An exposed strand edge and the face of a helix ask different things of a binder. The strand offers backbone hydrogen bonds that need precise alignment, while the helix mixes greasy side chains with charged ones that are costly to bury. This site on PCC1, a subunit of the EKC/KEOPS complex of Saccharomyces cerevisiae, presents both to a nanobody. All structures and binding effects described here are computed, and none has been measured.

The target sequence: MTSKREKSLDHTLELKIPFETERQATIATKVLSPDPILKPQDFQVDYSSEKNVMLVQFRSIDDRVLRVGVSSIIDSIKTIVEAMDVLS

The starting nanobody: DVQLVESGGGLVQPGGSLRLSCAASGFTSSIKAMGWFRQAPGKEREFIGAIVVGTGIEYYAVSEKGRFTISRDNSKNTLYLQMNSLRPEDTAVYYCAAAIEDSYLFGLEEAFDYWGQGTLVTVSS

A model of the two together, with the target as the first chain:
């Protein structure tokens, strides 16, 4: 019996994103967390914050999928930072 | 152009700590990010971590489980790698790298344009 080869999310990356305040890091974490993942078997992301730092942990099946996913989230972070600057 | 020179490598016992330095010179104002990679004998070059100049965003390979910390001294254009709880499998040549173009993934070798010559770290009793 041939065993089914399962995909492994073994291509990983962690970002530590510093904000000016703890409140900004918390808000960014809450804004990003609900975003749906199109192919969860290929790419996963986890958000958390501690003090003024947002921690983002990525897991992916390969480096290309990782690059695309990280790029998308960096774009979202830029949008959030720009919104914070306008409201300040 | 950018030149990178690593230092601080050497022989260290298991459980020990070591701090690597990478001095950047030349056209350093063009640098967007700096990072550390390593290559153990017979293995592919492996990403350790990177830091984005200006924003301070740090990228880490999760496999190190917080034993390694990257930092940068902007005033000296020097990148550091603090390595703690060293193990024999950490034995490798450690490379500093610099990127001059913005990239969304500084965890890949192709994101980096300039490379140092490497510094050898040997973890053995």
């Amino acid at each position: 019996m041939t065993s089914k080869r399962e995909k492994s999310l073994d291509h990983t990356l962690e970002l530590k994103i510093p904000f000016e305040t703890e409140r900004q890091a918390t808000i960014a974490t809450k804004v990003l967390s609900p975003d749906p993942i199109l192919k969860p078997q290929d790419f996963q992301v986890d958000y958390s914050s501690e003090k003024n730092v947002m921690l983002v942990q990525f897991r992916s099946i390969d480096d290309r999928v990782l690059r695309v996913g990280v790029s998308s989230i960096i774009d979202s972070i830029k949008t959030i930072v720009e919104a914070m600057d306008v409201l300040s | 152009d950018v030149q990178l020179v690593e230092s601080g490598g050497g022989l260290v016992q298991p459980g020990g700590s070591l701090r690597l330095s990478c001095a950047a010179s030349g056209f350093t104002s063009s640098i967007k990010a700096m990072g550390w990679f390593r290559q153990a004998p017979g293995k592919e070059r492996e990403f350790i971590g990177a830091i984005v100049v200006g924003t301070g965003i740090e990228y880490y390979a999760v496999s190190e489980k917080g034993r390694f910390t990257i930092s940068r001294d902007n005033s000296k254009n020097t990148l550091y790698l603090q390595m703690n709880s060293l193990r024999p499998e950490d034995t490798a040549v450690y490379y500093c790298a610099a990127a001059i173009e913005d990239s969304y993934l500084f965890g890949l070798e192709e994101a980096f344009d300039y490379w140092g010559q490497g510094t050898l770290v040997t973890v053995s009793s």

Numbering runs sequentially along each chain, without an antibody scheme. At the start, binder E58 and Y60 pair their backbones with target K16 and E14, while binder F47, I57, Y59 and V62 rest against the strand's side chains. From the CDR3 loop, binder Y104 and L105 reach the helix. Each mutant is made from, and compared with, the best design so far, called the template.

Q: What do E58Y in CDR2 and L105W in CDR3 do together?

A: The pair is predicted to diminish binding sharply. In the template, E58 pairs with target K16 and L105 lies against target R67. The mutant cannot be placed reliably on the target, so its contacts are unknown and neither mutation can be singled out. Both are dropped.

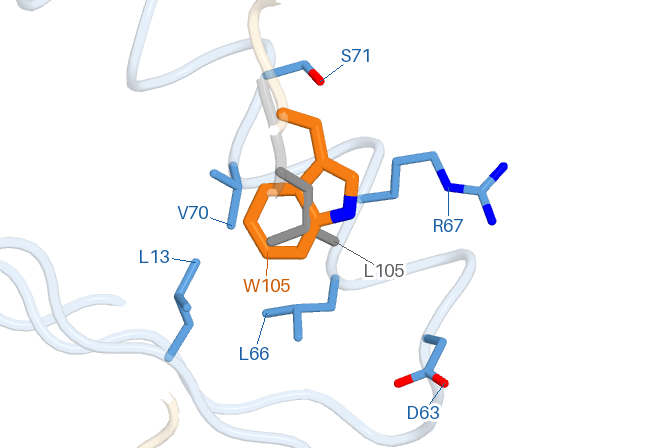
L105W beside target L13, D63, L66, R67, V70 and S71, with the old side chain gray, the new one orange and target residues blue. Only one of the repeated predictions is pictured each time, with dashes for its possible hydrogen bonds; the text counts only contacts that most of the models share.

Q: What happens with Y104D in CDR3?

A: Predicted binding is greatly improved, and this mutant becomes the template. The tyrosine touches target S71, I74, D75 and K78 and hydrogen-bonds to the last two, whereas aspartate touches only S71. Lost contacts do not explain a gain, but a small charged group may suit this largely polar patch better than a bulky ring.

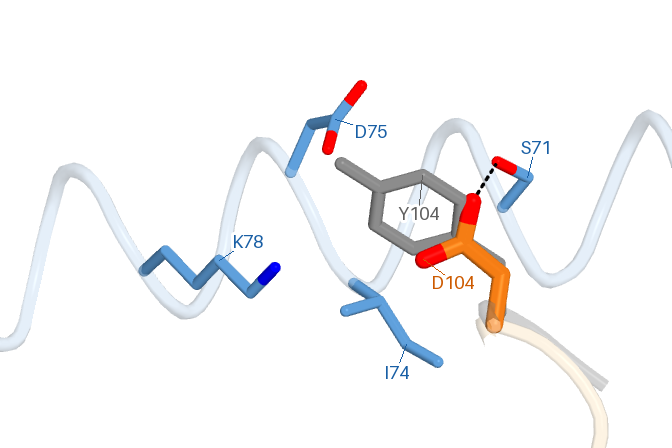
Y104D with target S71, I74, D75 and K78.

Q: How does E58Y fare alone?

A: It is expected to reduce affinity and is not kept. The backbone hydrogen bond to target K16 survives, the ring now leans on that lysine, and binder D104 gains a salt bridge to target R67. Possibly these additions cannot repay the loss of a negative charge near K16.

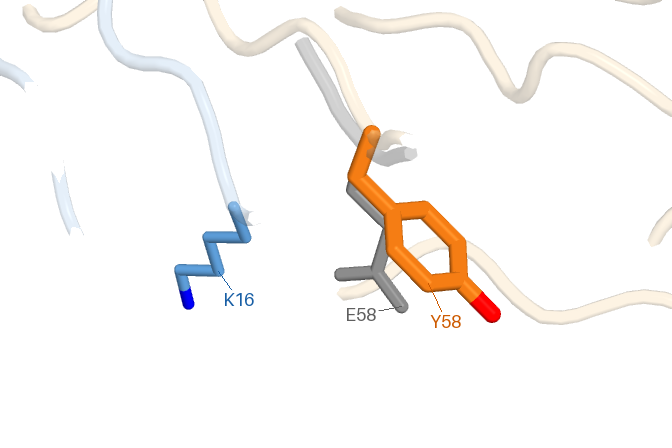
E58Y next to target K16.

Q: What about an aliphatic side chain there, E58L?

A: Predicted binding is reduced, so E58 stays. Leucine keeps the backbone bond and adds side-chain contact with target K16. Elsewhere, binder D102 forms a salt bridge with target K78 and binder F106 meets target L13 and L66, while binder L105 leaves target V70. Again, the missing charge is a plausible cause.

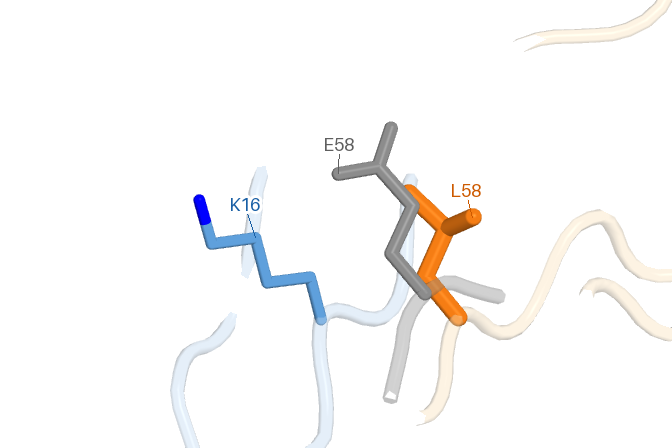
E58L next to target K16.

Q: What does L108R do in CDR3?

A: Predicted binding is essentially unchanged, and the template stands. Leucine only grazes target R67, and arginine brings a like charge close to it. Binder L105 loses target R67 and V70, but binder D104 gains a salt bridge to R67, and binder E58 and F106 settle against target K16 and L13, respectively. The gains and losses may cancel.

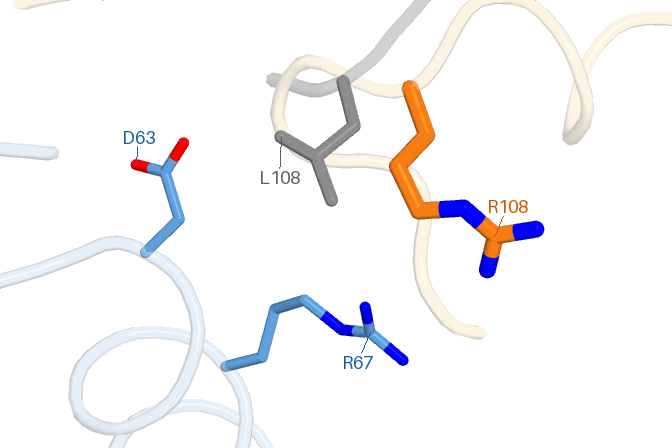
L108R with target D63 and R67.

Q: How does the design respond to I57Y in CDR2?

A: This mutation is expected to reduce affinity severely and is discarded. Isoleucine makes a hydrophobic contact with target I17, but the tyrosine mutant has no dependable modelled arrangement. One guess is that its hydroxyl is poorly accommodated in these greasy surroundings.

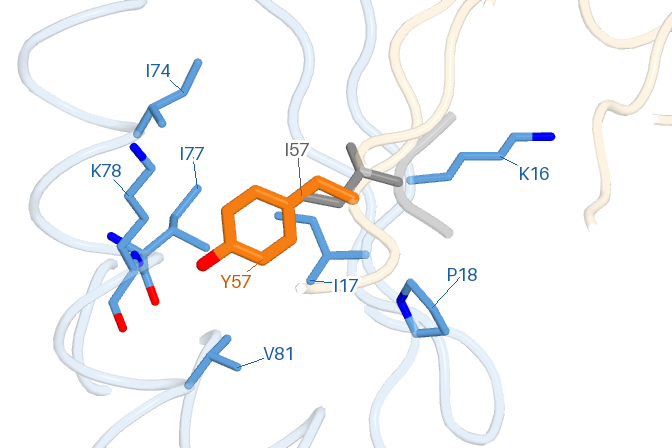
I57Y among target K16, I17, P18, I74, I77, K78 and V81.

Q: What comes of pairing G56W in CDR2 with L108R?

A: Predicted binding is greatly reduced, and neither is kept. In the template, G56 just brushes target K16 and P18, as L108 does target R67; where the mutant sits is uncertain. Since L108R alone is about neutral, suspicion falls on G56W or the combination. The loop may need glycine's small size or flexibility.

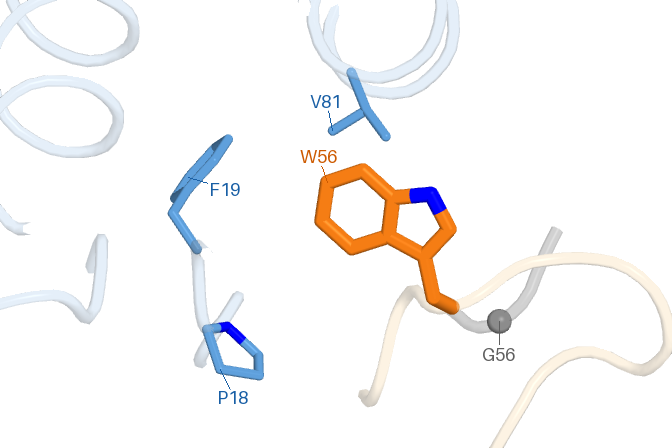
G56W with target P18, F19 and V81, the old binder laid onto the new pose.

Q: And I57W together with L105F?

A: This pair is predicted to boost binding slightly, and both enter the template. Where isoleucine meets target I17, W57 spans target L15 and I17 on the strand and I74, I77 and K78 on the helix. F105 keeps leucine's contacts with target R67 and V70 and adds L13, which binder Y59 releases. Broader hydrophobic coverage may help, but the credit cannot be divided between the mutations.

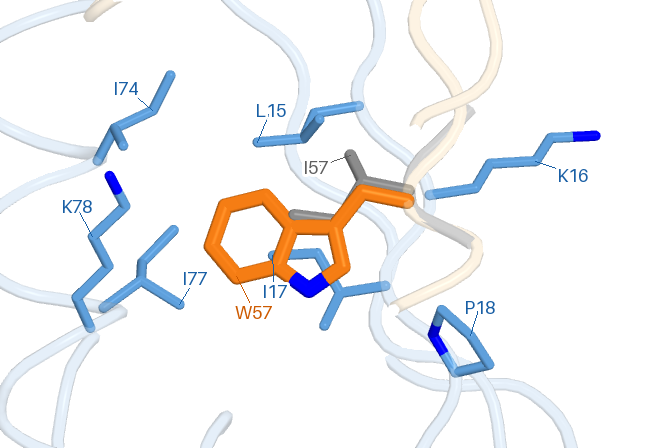
I57W among target L15, K16, I17, P18, I74, I77 and K78.

Q: What if D104Y puts the original tyrosine into this template?

A: The reversal is predicted to diminish binding, so D104 remains. Tyrosine trades contact with target S71 for I74 and K78 and a hydrogen bond to D75. Binder Y59 regains target L13 and binder K65 forms a salt bridge with target E14, yet binder W57 loses target I74. The two rings may compete, although tyrosine is also disfavored without W57.

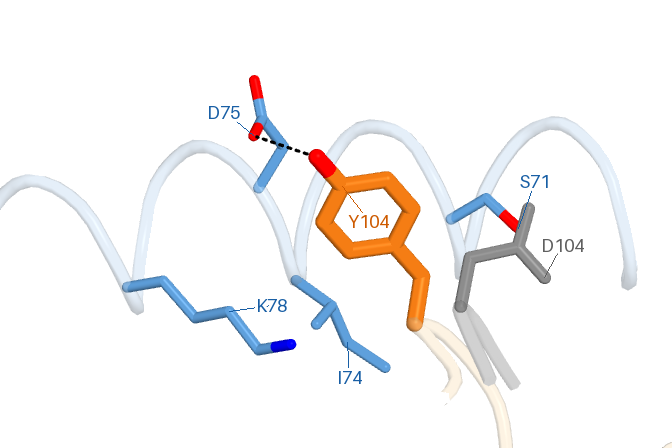
D104Y with target S71, I74, D75 and K78.

Q: What is the effect of W57M with D104H?

A: A large drop in affinity is expected, and the template is retained. The mutations remove both the ring linking the target's strand and helix and the carboxylate beside target S71. No trustworthy complex emerges to show what replaces them, and their separate effects are unknown.

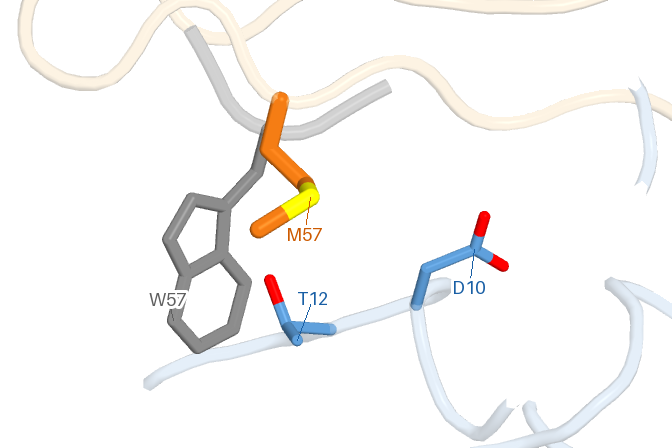
W57M with target D10 and T12, the old binder superimposed on the new pose.

Q: How do the neighboring CDR2 mutations E58W and Y59K fare?

A: Together they are predicted to diminish binding strongly, and both are set aside. Template E58 pairs with target K16, and template Y59 covers target L15 and I74. The mutant's placement is unresolved, but losing an acid near a lysine and putting a charge on a hydrophobic patch could each be costly.

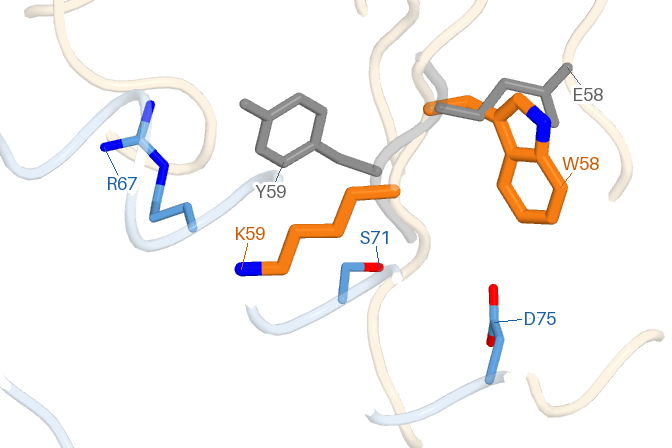
Y59K and E58W with target R67, S71 and D75, the old binder overlaid on the new pose.

Q: What does E58W do by itself?

A: Predicted binding is greatly reduced even without Y59K, so E58 stays. Tryptophan preserves the backbone bond and lies against target K16 and P18. Binder V62 loses target T12, L13 and E14, while binder Y59 gains L13 and binder A61 and S63 hydrogen-bond to target T12 and E14. A disturbed fit along the strand may compound the loss of charge.

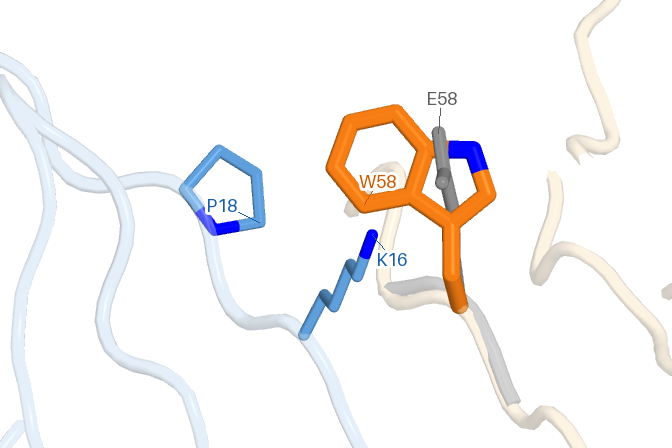
E58W beside target K16 and P18.

Q: What follows from enlarging a CDR3 ring with F105W?

A: Expected affinity is about the same, and the mutation is not adopted. Tryptophan retains target L13, R67 and V70 and adds L66. Binder Y59 also picks up target L13, and binder D104 forms a salt bridge with target K78. Extra hydrophobic surface here seems to offer little.

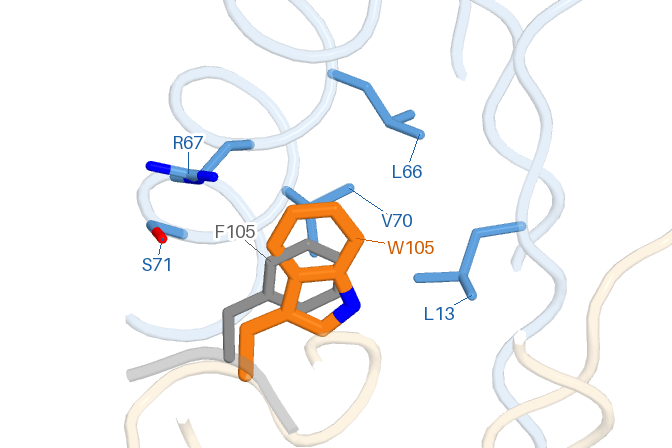
F105W with target L13, L66, R67, V70 and S71.

Q: And a polar side chain there, F105Q?

A: It is expected to enhance affinity, and it joins the template. Glutamine gives up target L13 and V70 but stays against R67 and hydrogen-bonds to its backbone. Binder D104 gains a hydrogen bond to target S71 and contact with I74. Directional polar bonds may seat this loop better than a broad ring does.

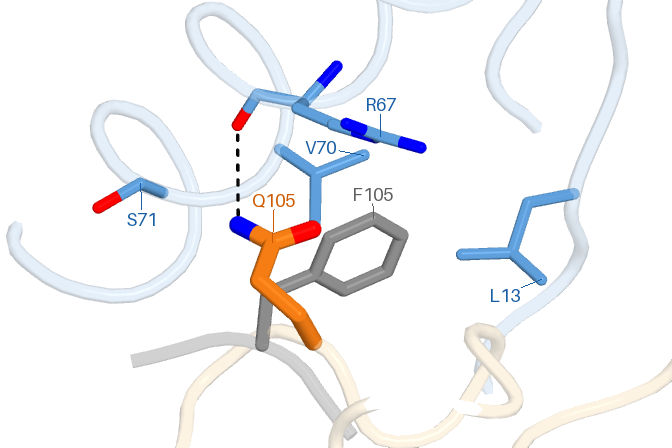
F105Q with target L13, R67, V70 and S71.

Q: What happens when Y59V shortens a CDR2 side chain?

A: Predicted binding is reduced, and Y59 is kept. Valine still touches target L13 and L15 but, unlike tyrosine, misses I74. Binder F106 takes up that contact, while binder Q105 loses its hold on target R67 and binder D104 no longer rests against target S71. Tyrosine's reach may help align the binder with the helix.

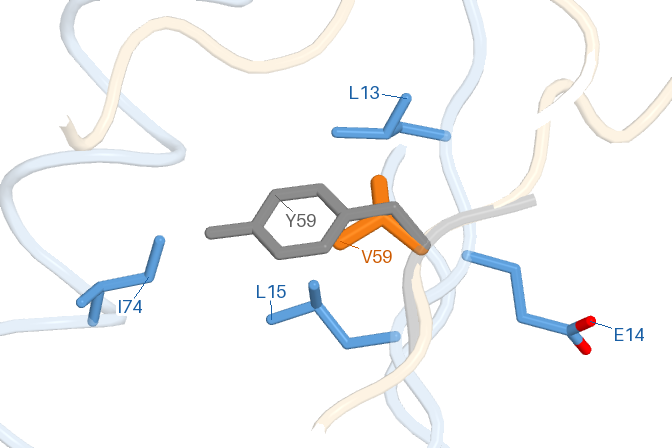
Y59V with target L13, E14, L15 and I74.

Q: How does D104Y behave with Q105 next door?

A: Here it is predicted to diminish binding greatly, leaving the template as it is. Aspartate hydrogen-bonds to target S71 and touches I74, despite the like charge of target D75 nearby. Tyrosine contacts target I74 and K78 and hydrogen-bonds to K78 instead. Binder Q105 loses its bond to the target R67 backbone, which may explain the heavier penalty.

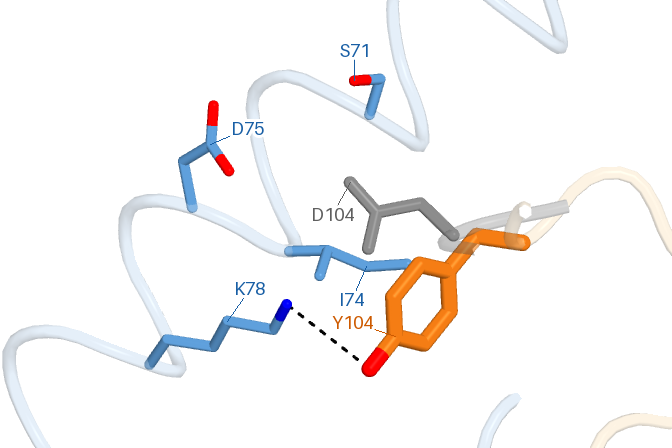
D104Y beside target S71, I74, D75 and K78.

Q: What does adding a side chain with G107Y do in CDR3?

A: Predicted binding is slightly improved, and the mutation is carried forward. Glycine hardly reaches target L13, whereas tyrosine lies against it. Covering this leucine probably supplies the small gain, although binder D104 loses some close contact with target S71.

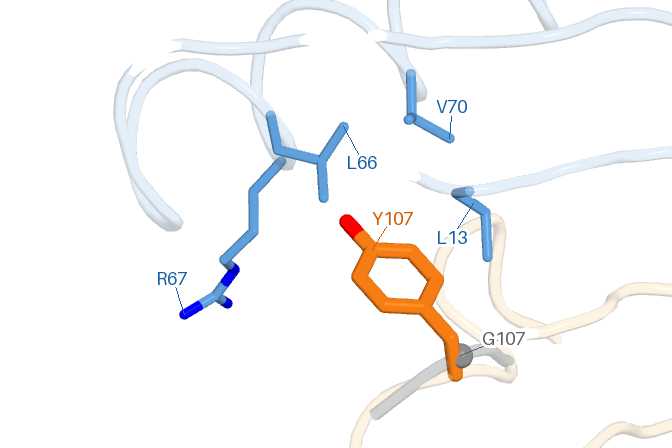
G107Y with target L13, L66, R67 and V70.

The best design overall carries I57W, Y104D, L105Q and G107Y, and its predicted binding is greatly improved over the start, with a confidently modelled interface.

Its sequence: DVQLVESGGGLVQPGGSLRLSCAASGFTSSIKAMGWFRQAPGKEREFIGAIVVGTGWEYYAVSEKGRFTISRDNSKNTLYLQMNSLRPEDTAVYYCAAAIEDSDQFYLEEAFDYWGQGTLVTVSS

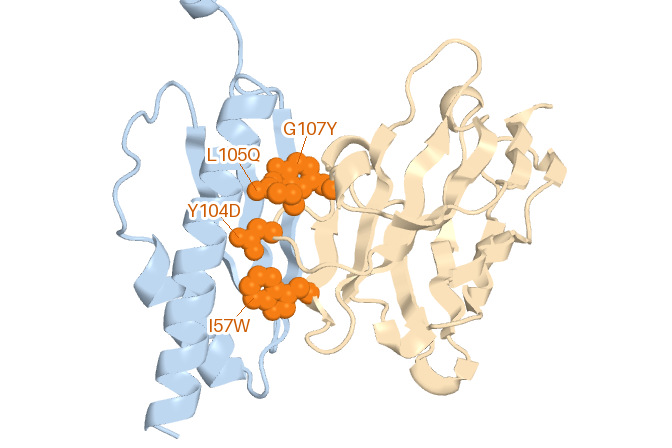
The whole final complex, with the target pale blue, the binder pale orange and side chains that differ from the start as orange spheres.

Along the target strand, the predictions favor backbone pairing from binder E58 and Y60 to target K16 and E14, with binder V62 packed alongside. Glutamate is preferred at 58 over tyrosine, leucine and tryptophan, plausibly for its charge. Hydrophobic cover comes from binder W57 on target I17, I74 and I77, binder Y59 on target L13 and L15, and binder Y107 on target L13, though the benefit of W57 is never isolated.

On the helix, the predictions favor modestly sized polar side chains. Binder D104 hydrogen-bonds to target S71 and forms a salt bridge with K78, and binder Q105 bonds to the backbone of target R67. Binder L108 rests against that arginine, and binder E110 pairs with its charge.

The changes to avoid in the binder are tyrosine at 57 or 104, a hydrophobic replacement for E58, trimming Y59 to valine, and probably bulk at G56. Added contacts alone are a poor guide here, since several mutants gain them while predicted binding stays level or falls.